Mutating a minibinder against Nostoc linckia adenylate kinase

The target is adenylate kinase from Nostoc linckia.

Target sequence: MRIILLSDSNSIKNVQGKKLAEFYTTSYYDWQFLDDPAVVEAAKDILLKPSWIIDSFPRNLSQCRMITEFDFAIYLKLNQESGKLKEVLQYFQQQNRLTTLNASIETETLFGEILDAILPF

Starting binder: QPLEAFKARARFEDGSTDQVAIAITDGKVRLFLRDRGLFVEAERLDDRTFEFEHDGKTYRLTIQ

Modelled complex:
Amino acid sequence: MRIILLSDSNSIKNVQGKKLAEFYTTSYYDWQFLDDPAVVEAAKDILLKPSWIIDSFPRNLSQCRMITEFDFAIYLKLNQESGKLKEVLQYFQQQNRLTTLNASIETETLFGEILDAILPF
Amino acid sequence: QPLEAFKARARFEDGSTDQVAIAITDGKVRLFLRDRGLFVEAERLDDRTFEFEHDGKTYRLTIQ
């Protein structure tokens, strides 16, 4: 399972990313403190793995193109959007591969919504 | 062991129900009980039966 977490909130991504990593028994990569050259270097080998949950990457179109295989791109949307994710969201939305969820809800409810969007019956 | 992950309707021994999300990796079973808002590790007893402990009590459920 390979999941891209997108949100203007670092805390919501961190909470949900850790919960997803525990549920799937996989690694959560929080790259929020890396600059663009550093995050590109960190991502190169991780993206090749069969399972990952990533946060704070991709940040631009060039980085989007580094991701050749993934299962879900999940946008945890807040009422106030910064516009910083616009290019990345458009990249996934144009492919019909963006799942958008309301993140202004309780943590366990949001986790349930994420699992509803990605798990089959 | 490949990852298995899916949703199912669960029935408890007391007759109550829940929607459960299940992930199974390398013999580790994780359950999220949606109506209860509860995340637990479980044991798989058979193809459809799971058991977990929560707050000192043992719970058994079957999936449909």

All structures and binding outcomes described here come from computation, and none has been measured.

1. What does K7M, in the first strand, do to the starting binder, our initial reference? Result: Predicted affinity hardly moves, and the reference stays. The binder's Lys7 makes a salt bridge and a hydrogen bond with the target's Asp116. Uncharged methionine gives up both but still lies against the target's Leu119 and Phe121 and keeps a backbone hydrogen bond with Pro120. The charge pair therefore seems dispensable.

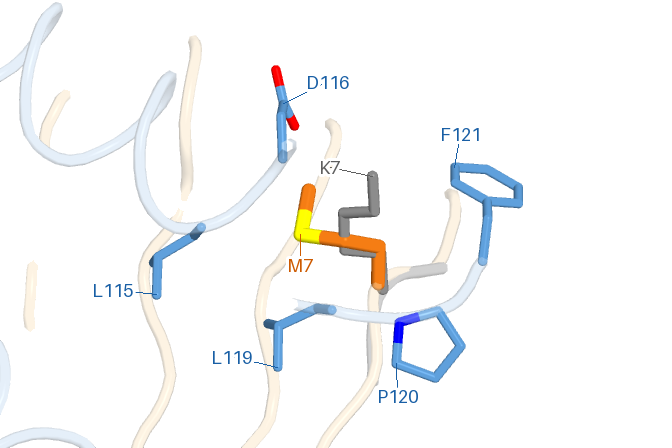
K7M beside target residues Leu115, Asp116, Leu119, Pro120 and Phe121, with the old side chain gray, the new one orange and the target's residues blue. In every panel, a dashed line is a polar contact in that particular model; the description keeps to bonds found in a majority of the models.

2. How does K7H compare at the same position? Result: The mutation is predicted to be tolerated, with no gain, and is not kept. Histidine also lets go of the target's Asp116, instead touching Leu115 and hydrogen bonding to its backbone. The contacts with the target's Leu119, Pro120 and Phe121 persist, and may matter more than the charge.

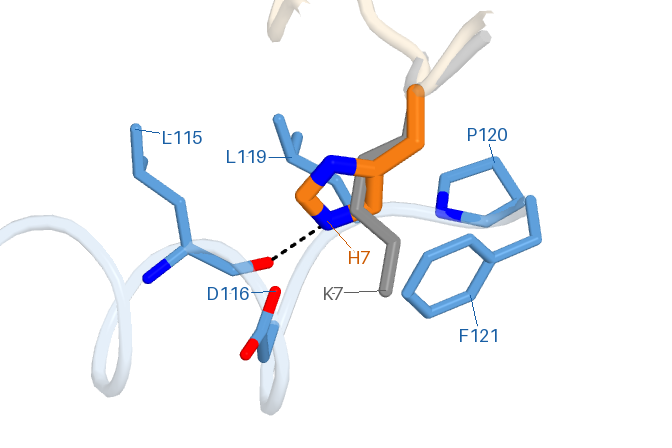
K7H with target residues Leu115, Asp116, Leu119, Pro120 and Phe121.

3. What follows from A23P in the second strand? Result: Predicted affinity falls, so Ala23 stays. Both alanine and proline touch the target's Phe23, but the binder's Leu3 loses the target's Tyr24, which Glu4 contacts instead, and Lys7 loosens its hold on the target's Asp116. Proline lacks a backbone NH and fits poorly in strands, so it may distort the binding surface.

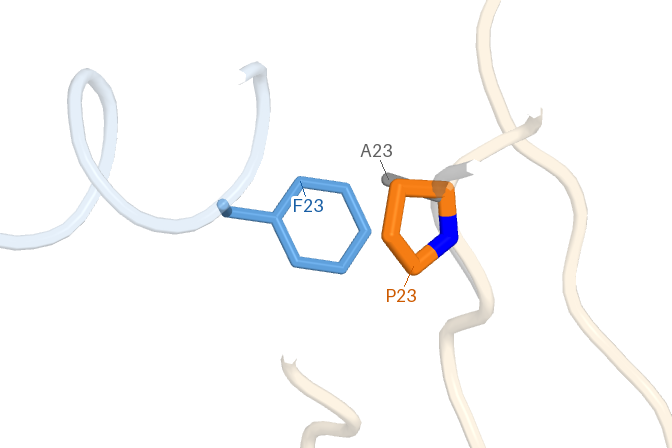
A23P with the target's Phe23.

4. What happens with K7Y/R34I, which alters the first strand and a loop? Result: Predicted affinity falls sharply, and the pair is discarded. In the reference, the binder's Arg34 forms salt bridges with the target's Glu113 and Asp116, and Lys7 also pairs with Asp116. Removing both positive charges facing this acidic patch is a plausible cause. However, the mutant cannot be placed reliably on the target, and neither mutation can be blamed alone.

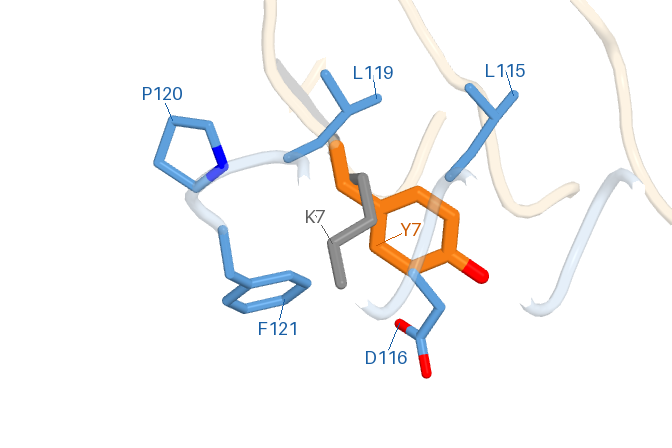
The K7Y mutation of K7Y/R34I, with target residues Leu115, Asp116, Leu119, Pro120 and Phe121.

5. And what of K7Y/R34D? Result: This design is expected to be a weaker binder, and the reference stands. The binder's Tyr7 is well accommodated, hydrogen bonding to the target's Asp116 and Gly112 backbone and touching Leu115, Leu119 and Phe121. The binder's Asp34, though, replaces arginine's salt bridges with a negative charge near the target's Asp116. Repulsion is a reasonable suspect, although this step does not separate the mutations.

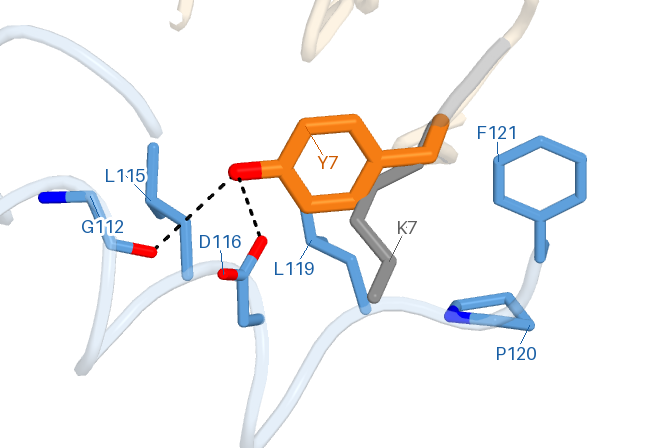
The K7Y mutation of K7Y/R34D, with target residues Gly112, Leu115, Asp116, Leu119, Pro120 and Phe121.

6. What is the effect of R30N in the third strand? Result: Predicted affinity rises, and this mutant becomes the reference. Arg30 forms a salt bridge with the target's Glu22, hydrogen bonds to its backbone and rests on Phe23. Asparagine gives up only the salt bridge, while adding hydrogen bonds to the target's Phe23 backbone and Thr25. A short amide seems to suit these polar groups better than a long, flexible, charged side chain.

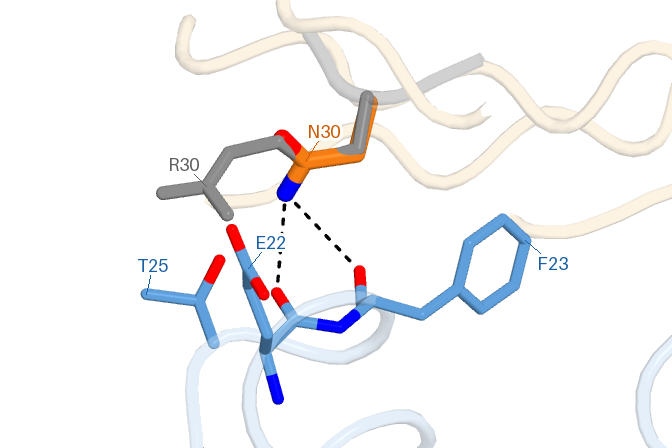
R30N with target residues Glu22, Phe23 and Thr25.

7. With Asn30 in place, what does T25I do in the second strand? Result: The predicted effect is neutral, so the reference is unchanged. The binder's Thr25 touches the target's own Thr25. Isoleucine, similarly branched but nonpolar, keeps that contact and also lies against the target's Tyr24, as does the binder's Ala5. Extra hydrophobic contact here apparently offers little.

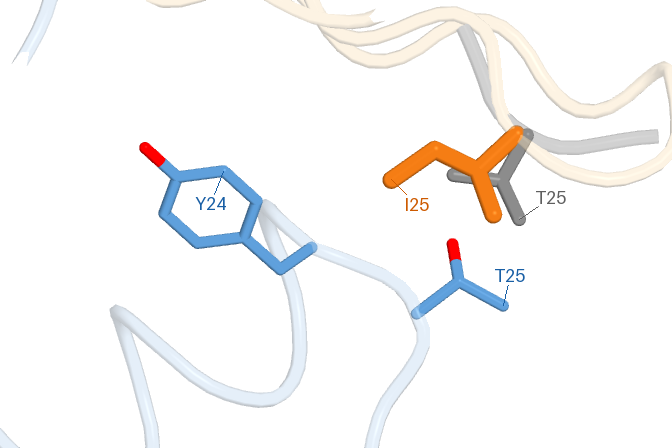
T25I with target residues Tyr24 and Thr25.

8. How does the binder respond to F6L/I22W, in the first and second strands? Result: The pair is predicted to be severely damaging and is dropped. Before and after, position 6 only grazes the target's Leu119 and Pro120, and position 22 only grazes Phe23. Yet the binder's Lys7 loses its backbone hydrogen bond with the target's Pro120, and Gln19 loses its bond to Asp116. The mutations may disturb the binder's own core and shift its strands, but their separate roles are unknown.

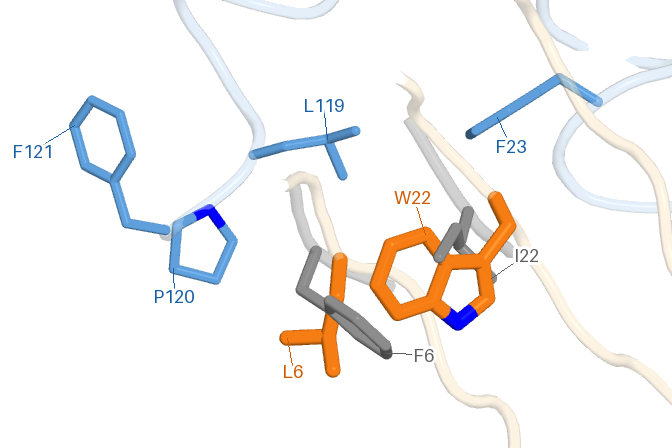
F6L/I22W with target residues Phe23, Leu119, Pro120 and Phe121.

9. What does F32E do in the third strand? Result: The mutation is computed to be unfavorable, and Phe32 is retained. Its ring spreads over the target's Glu108, Phe111, Gly112 and Leu115 on a helix. Glutamate reaches only Phe111 and Leu115, and the binder's Arg34 loses its salt bridge with the target's Glu113. A flexible, charged side chain is probably a poor cover for this largely nonpolar surface.

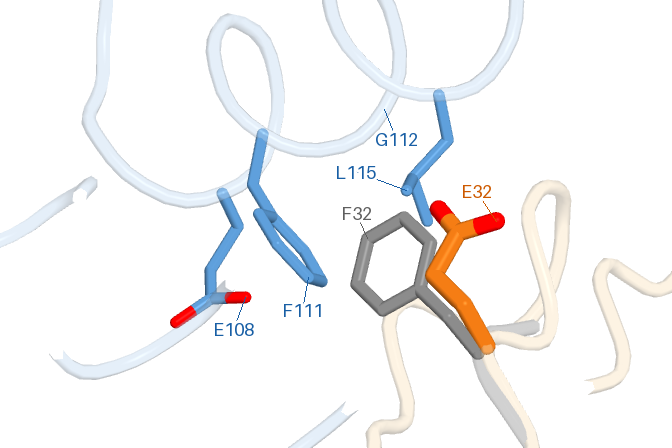
F32E with target residues Glu108, Phe111, Gly112 and Leu115.

10. What comes of F39L in the fourth strand? Result: The predicted effect is positive, and Leu39 joins Asn30 in the reference. Leucine keeps phenylalanine's contacts with the target's Glu22, Phe23 and Phe111 and adds Lys19. The binder's Phe32 now reaches the target's Phe23, and Lys28 reaches the target's Thr25, although Lys7 loses hydrogen bonds to the target's backbone. The smaller hydrophobic residue may let this side of the sheet settle closer.

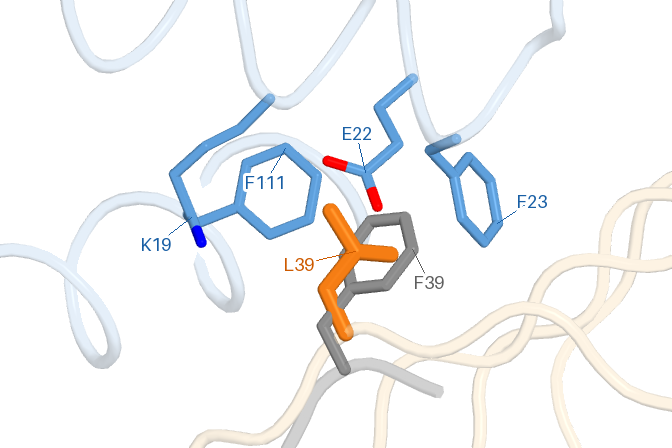
F39L with target residues Lys19, Glu22, Phe23 and Phe111.

11. How does A23M fare in the second strand of this reference? Result: A weaker binder is expected, so alanine stays. Methionine touches the target's Tyr24 as well as Phe23, but the contacts just gained by the binder's Lys28 and Phe32 disappear, along with a hydrogen bond from the binder's Thr25 to the target's Tyr24 backbone. The longer side chain may prop the surfaces apart. Taken with step 3, this suggests a need for a small residue compatible with a strand.

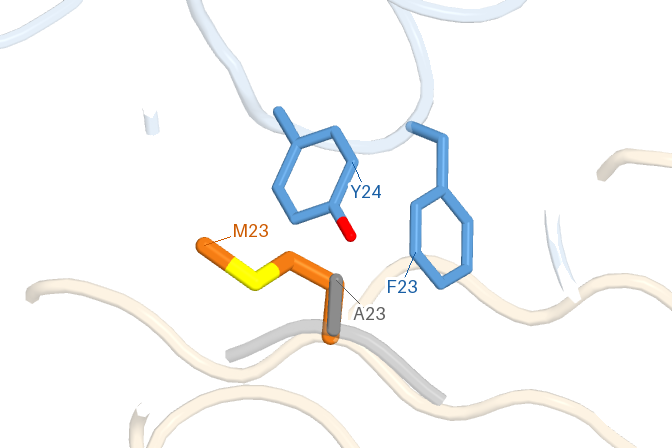
A23M with target residues Phe23 and Tyr24.

12. What does K7F bring to the first strand? Result: Predicted affinity is essentially level, and Lys7 remains. In this reference, lysine pairs with the target's Asp116 and touches Leu119. Phenylalanine trades the salt bridge for contact with the target's Leu115 and Asp116, while holding on to Leu119. Tolerance of this ring hints that position 34 was the problem in steps 4 and 5, though tyrosine is never tested alone.

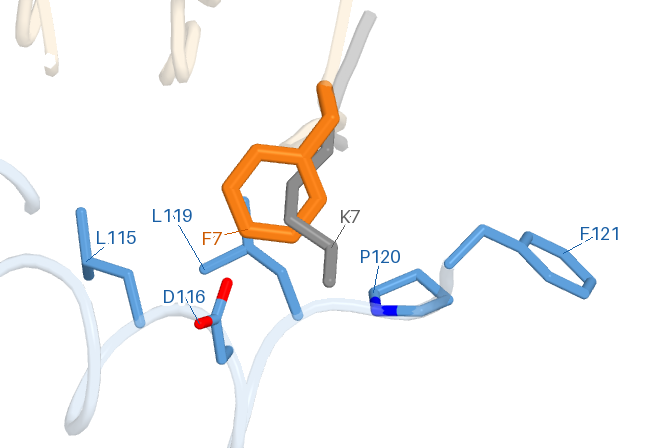
K7F with target residues Leu115, Asp116, Leu119, Pro120 and Phe121.

13. What about K7R, which keeps the positive charge? Result: The mutation is computed to be neutral and is not adopted. Arginine preserves the salt bridge with the target's Asp116, adds hydrogen bonds to the backbone at Asp116, Leu119 and Pro120, and touches Phe121. The binder's Phe32 meanwhile loses the target's Phe23. A richer network at one position need not improve the whole interface.

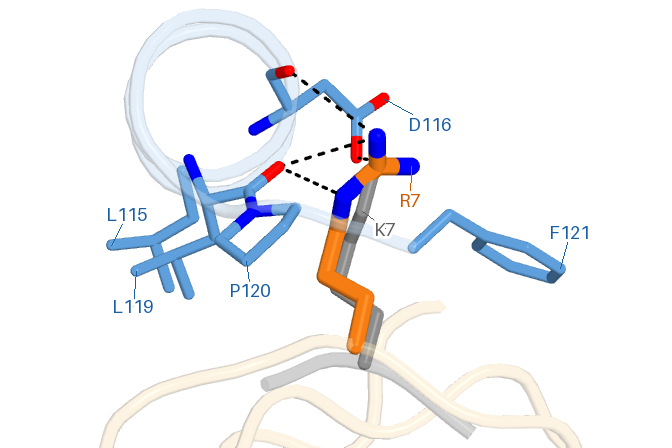
K7R with target residues Leu115, Asp116, Leu119, Pro120 and Phe121.

14. What happens with F32W in the third strand? Result: Tryptophan is predicted to be tolerated without benefit, so the reference keeps Phe32. The larger ring covers the same target residues: Phe23, Glu108, Phe111, Gly112 and Leu115. The site seems to accept either flat aromatic side chain, with the extra area finding no new partner.

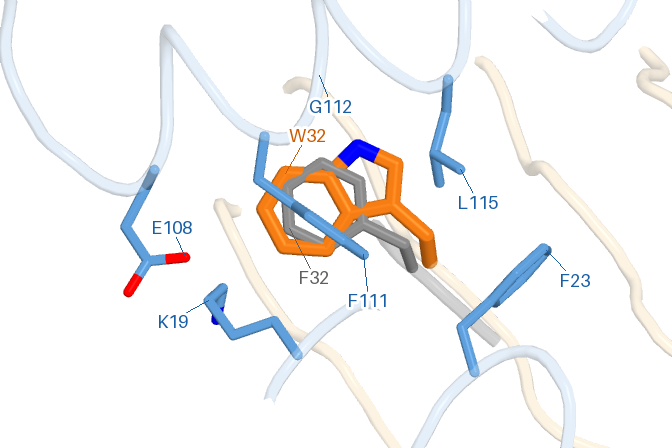
F32W with target residues Lys19, Phe23, Glu108, Phe111, Gly112 and Leu115.

15. How does L3I, in the loop at the binder's N-terminus, affect binding? Result: There is no appreciable change in predicted affinity, and Leu3 stays. Both isomers rest against the target's Tyr24. The binder's Ala23 gains contact with that tyrosine, while Phe32 loses the target's Phe23. Hydrophobic character probably matters more here than where the side chain branches.

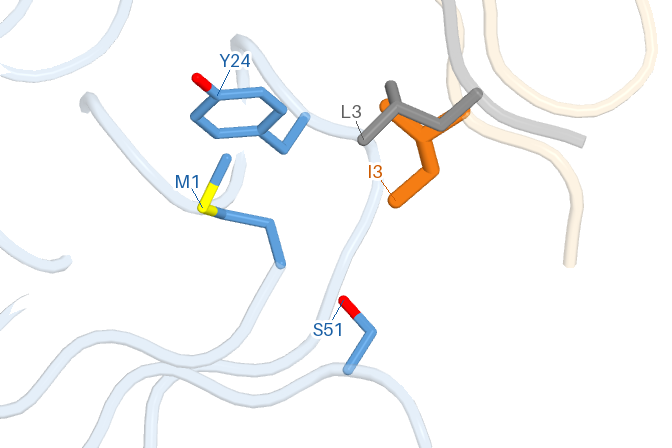
L3I with target residues Met1, Tyr24 and Ser51.

16. What does L31V do in the third strand? Result: The predicted effect is negligible, and the reference holds. Leu31 only brushes the target's Phe23, and valine makes no consistent contact with the target. Because side chains alternate along a strand, this one probably points away from the face that carries the binder's Asn30 and Phe32.

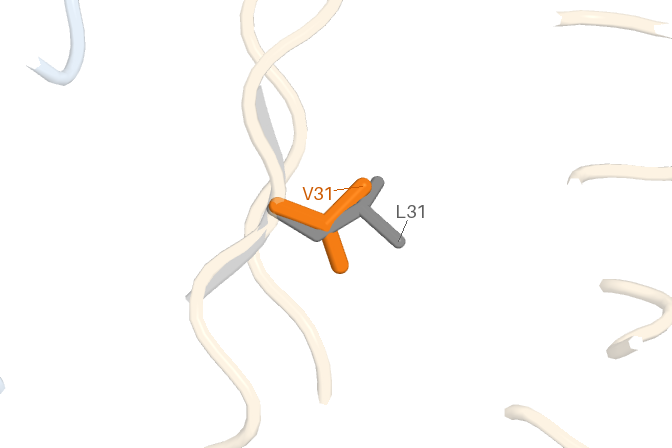
L31V, with no target residue close enough to be drawn.

17. What is the outcome of F32L, one position along? Result: The mutation is computed to be strongly unfavorable and is rejected. Leucine still touches the target's Phe111 and Leu115 but loses Phe23, Glu108 and Gly112. Hydrophobicity alone thus seems insufficient. With glutamate also unfavorable and tryptophan tolerated, the likely requirement is a broad aromatic ring that can lie over the target's Gly112, where no side chain is in the way.

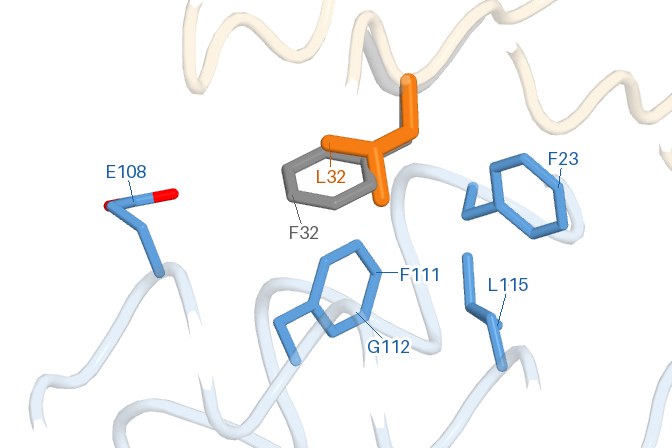
F32L with target residues Phe23, Glu108, Phe111, Gly112 and Leu115.

18. What does A21G/T25K do to the second strand? Result: The pair is predicted to be advantageous and enters the reference. Ala21 rests on the target's Phe23, whereas glycine scarcely reaches it. The binder's Lys25 keeps contact with the target's Thr25 and hydrogen bonds to that residue's backbone, replacing threonine's bond to the Tyr24 backbone. Elsewhere, the binder's Phe6 meets the target's Pro120, and Lys7 regains hydrogen bonds to the backbone at Asp116 and Pro120. The sheet may be seated better, but neither mutation can be credited alone.

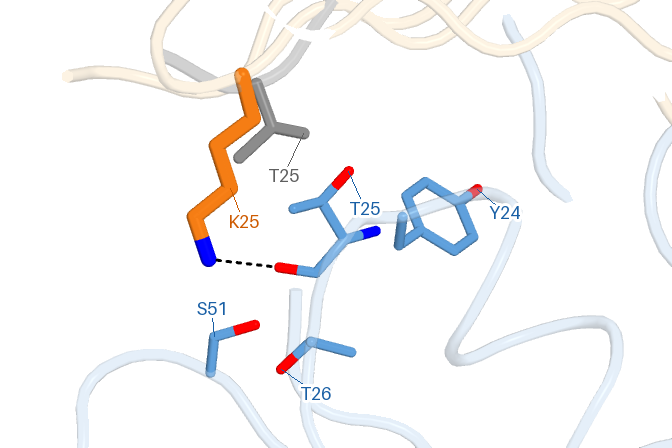
The T25K mutation of A21G/T25K, with target residues Tyr24, Thr25, Thr26 and Ser51.

19. How does K7R behave alongside Gly21 and Lys25? Result: Predicted affinity stays about where it is, and lysine is kept. Both side chains pair with the target's Asp116, touch Leu119 and Phe121, and allow the backbone hydrogen bond with Pro120. Arginine adds a bond to the target's Leu119 backbone but no longer rests on Pro120. As in step 13, the two appear interchangeable.

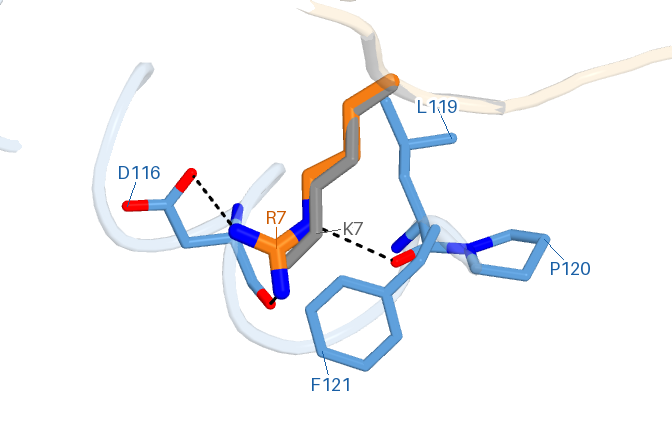
K7R with target residues Asp116, Leu119, Pro120 and Phe121.

The best design overall is the reference from step 18, carrying A21G/T25K/R30N/F39L. It is expected to be a much stronger binder than the starting design, and its interface is modelled with confidence.

Final binder: QPLEAFKARARFEDGSTDQVGIAIKDGKVNLFLRDRGLLVEAERLDDRTFEFEHDGKTYRLTIQ

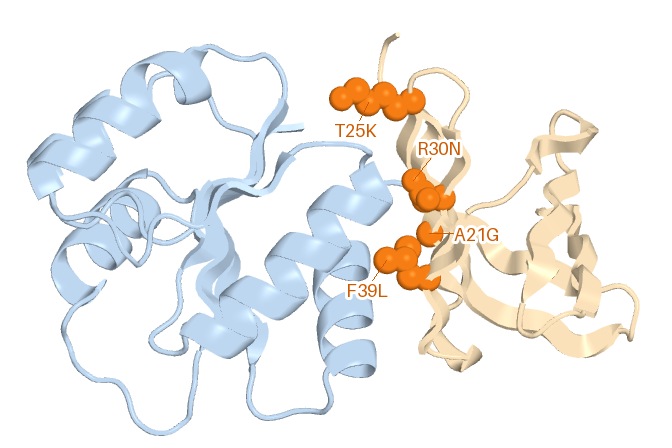
The whole final complex, with the target pale blue, the binder pale orange and the side chains that differ from the start as orange spheres.

Against this target, the predictions favor a sheet that fits closely over the nonpolar patch formed by the target's Phe23, Phe111 and Leu115. Binder position 32 needs a large aromatic side chain, phenylalanine or tryptophan. Beside it, the predictions prefer leucine to phenylalanine at 39, a small alanine at 23, and asparagine at 30 to hydrogen bond along the target's Glu22, Phe23 and Thr25. Gly21 and Lys25 are favored as a pair, and either leucine or isoleucine at position 3 serves for the target's Tyr24.

At the target's acidic Glu113 and Asp116, the predictions support keeping the binder's Arg34, although it is only ever changed together with position 7. Position 7 itself is permissive: lysine, arginine, methionine, histidine and phenylalanine all reach the target's Leu119 with similar predicted affinity.

The changes predicted to hurt, and so best avoided, are leucine or glutamate at 32, proline or methionine at 23, the F6L/I22W pair, and the loss of both positive charges at 7 and 34.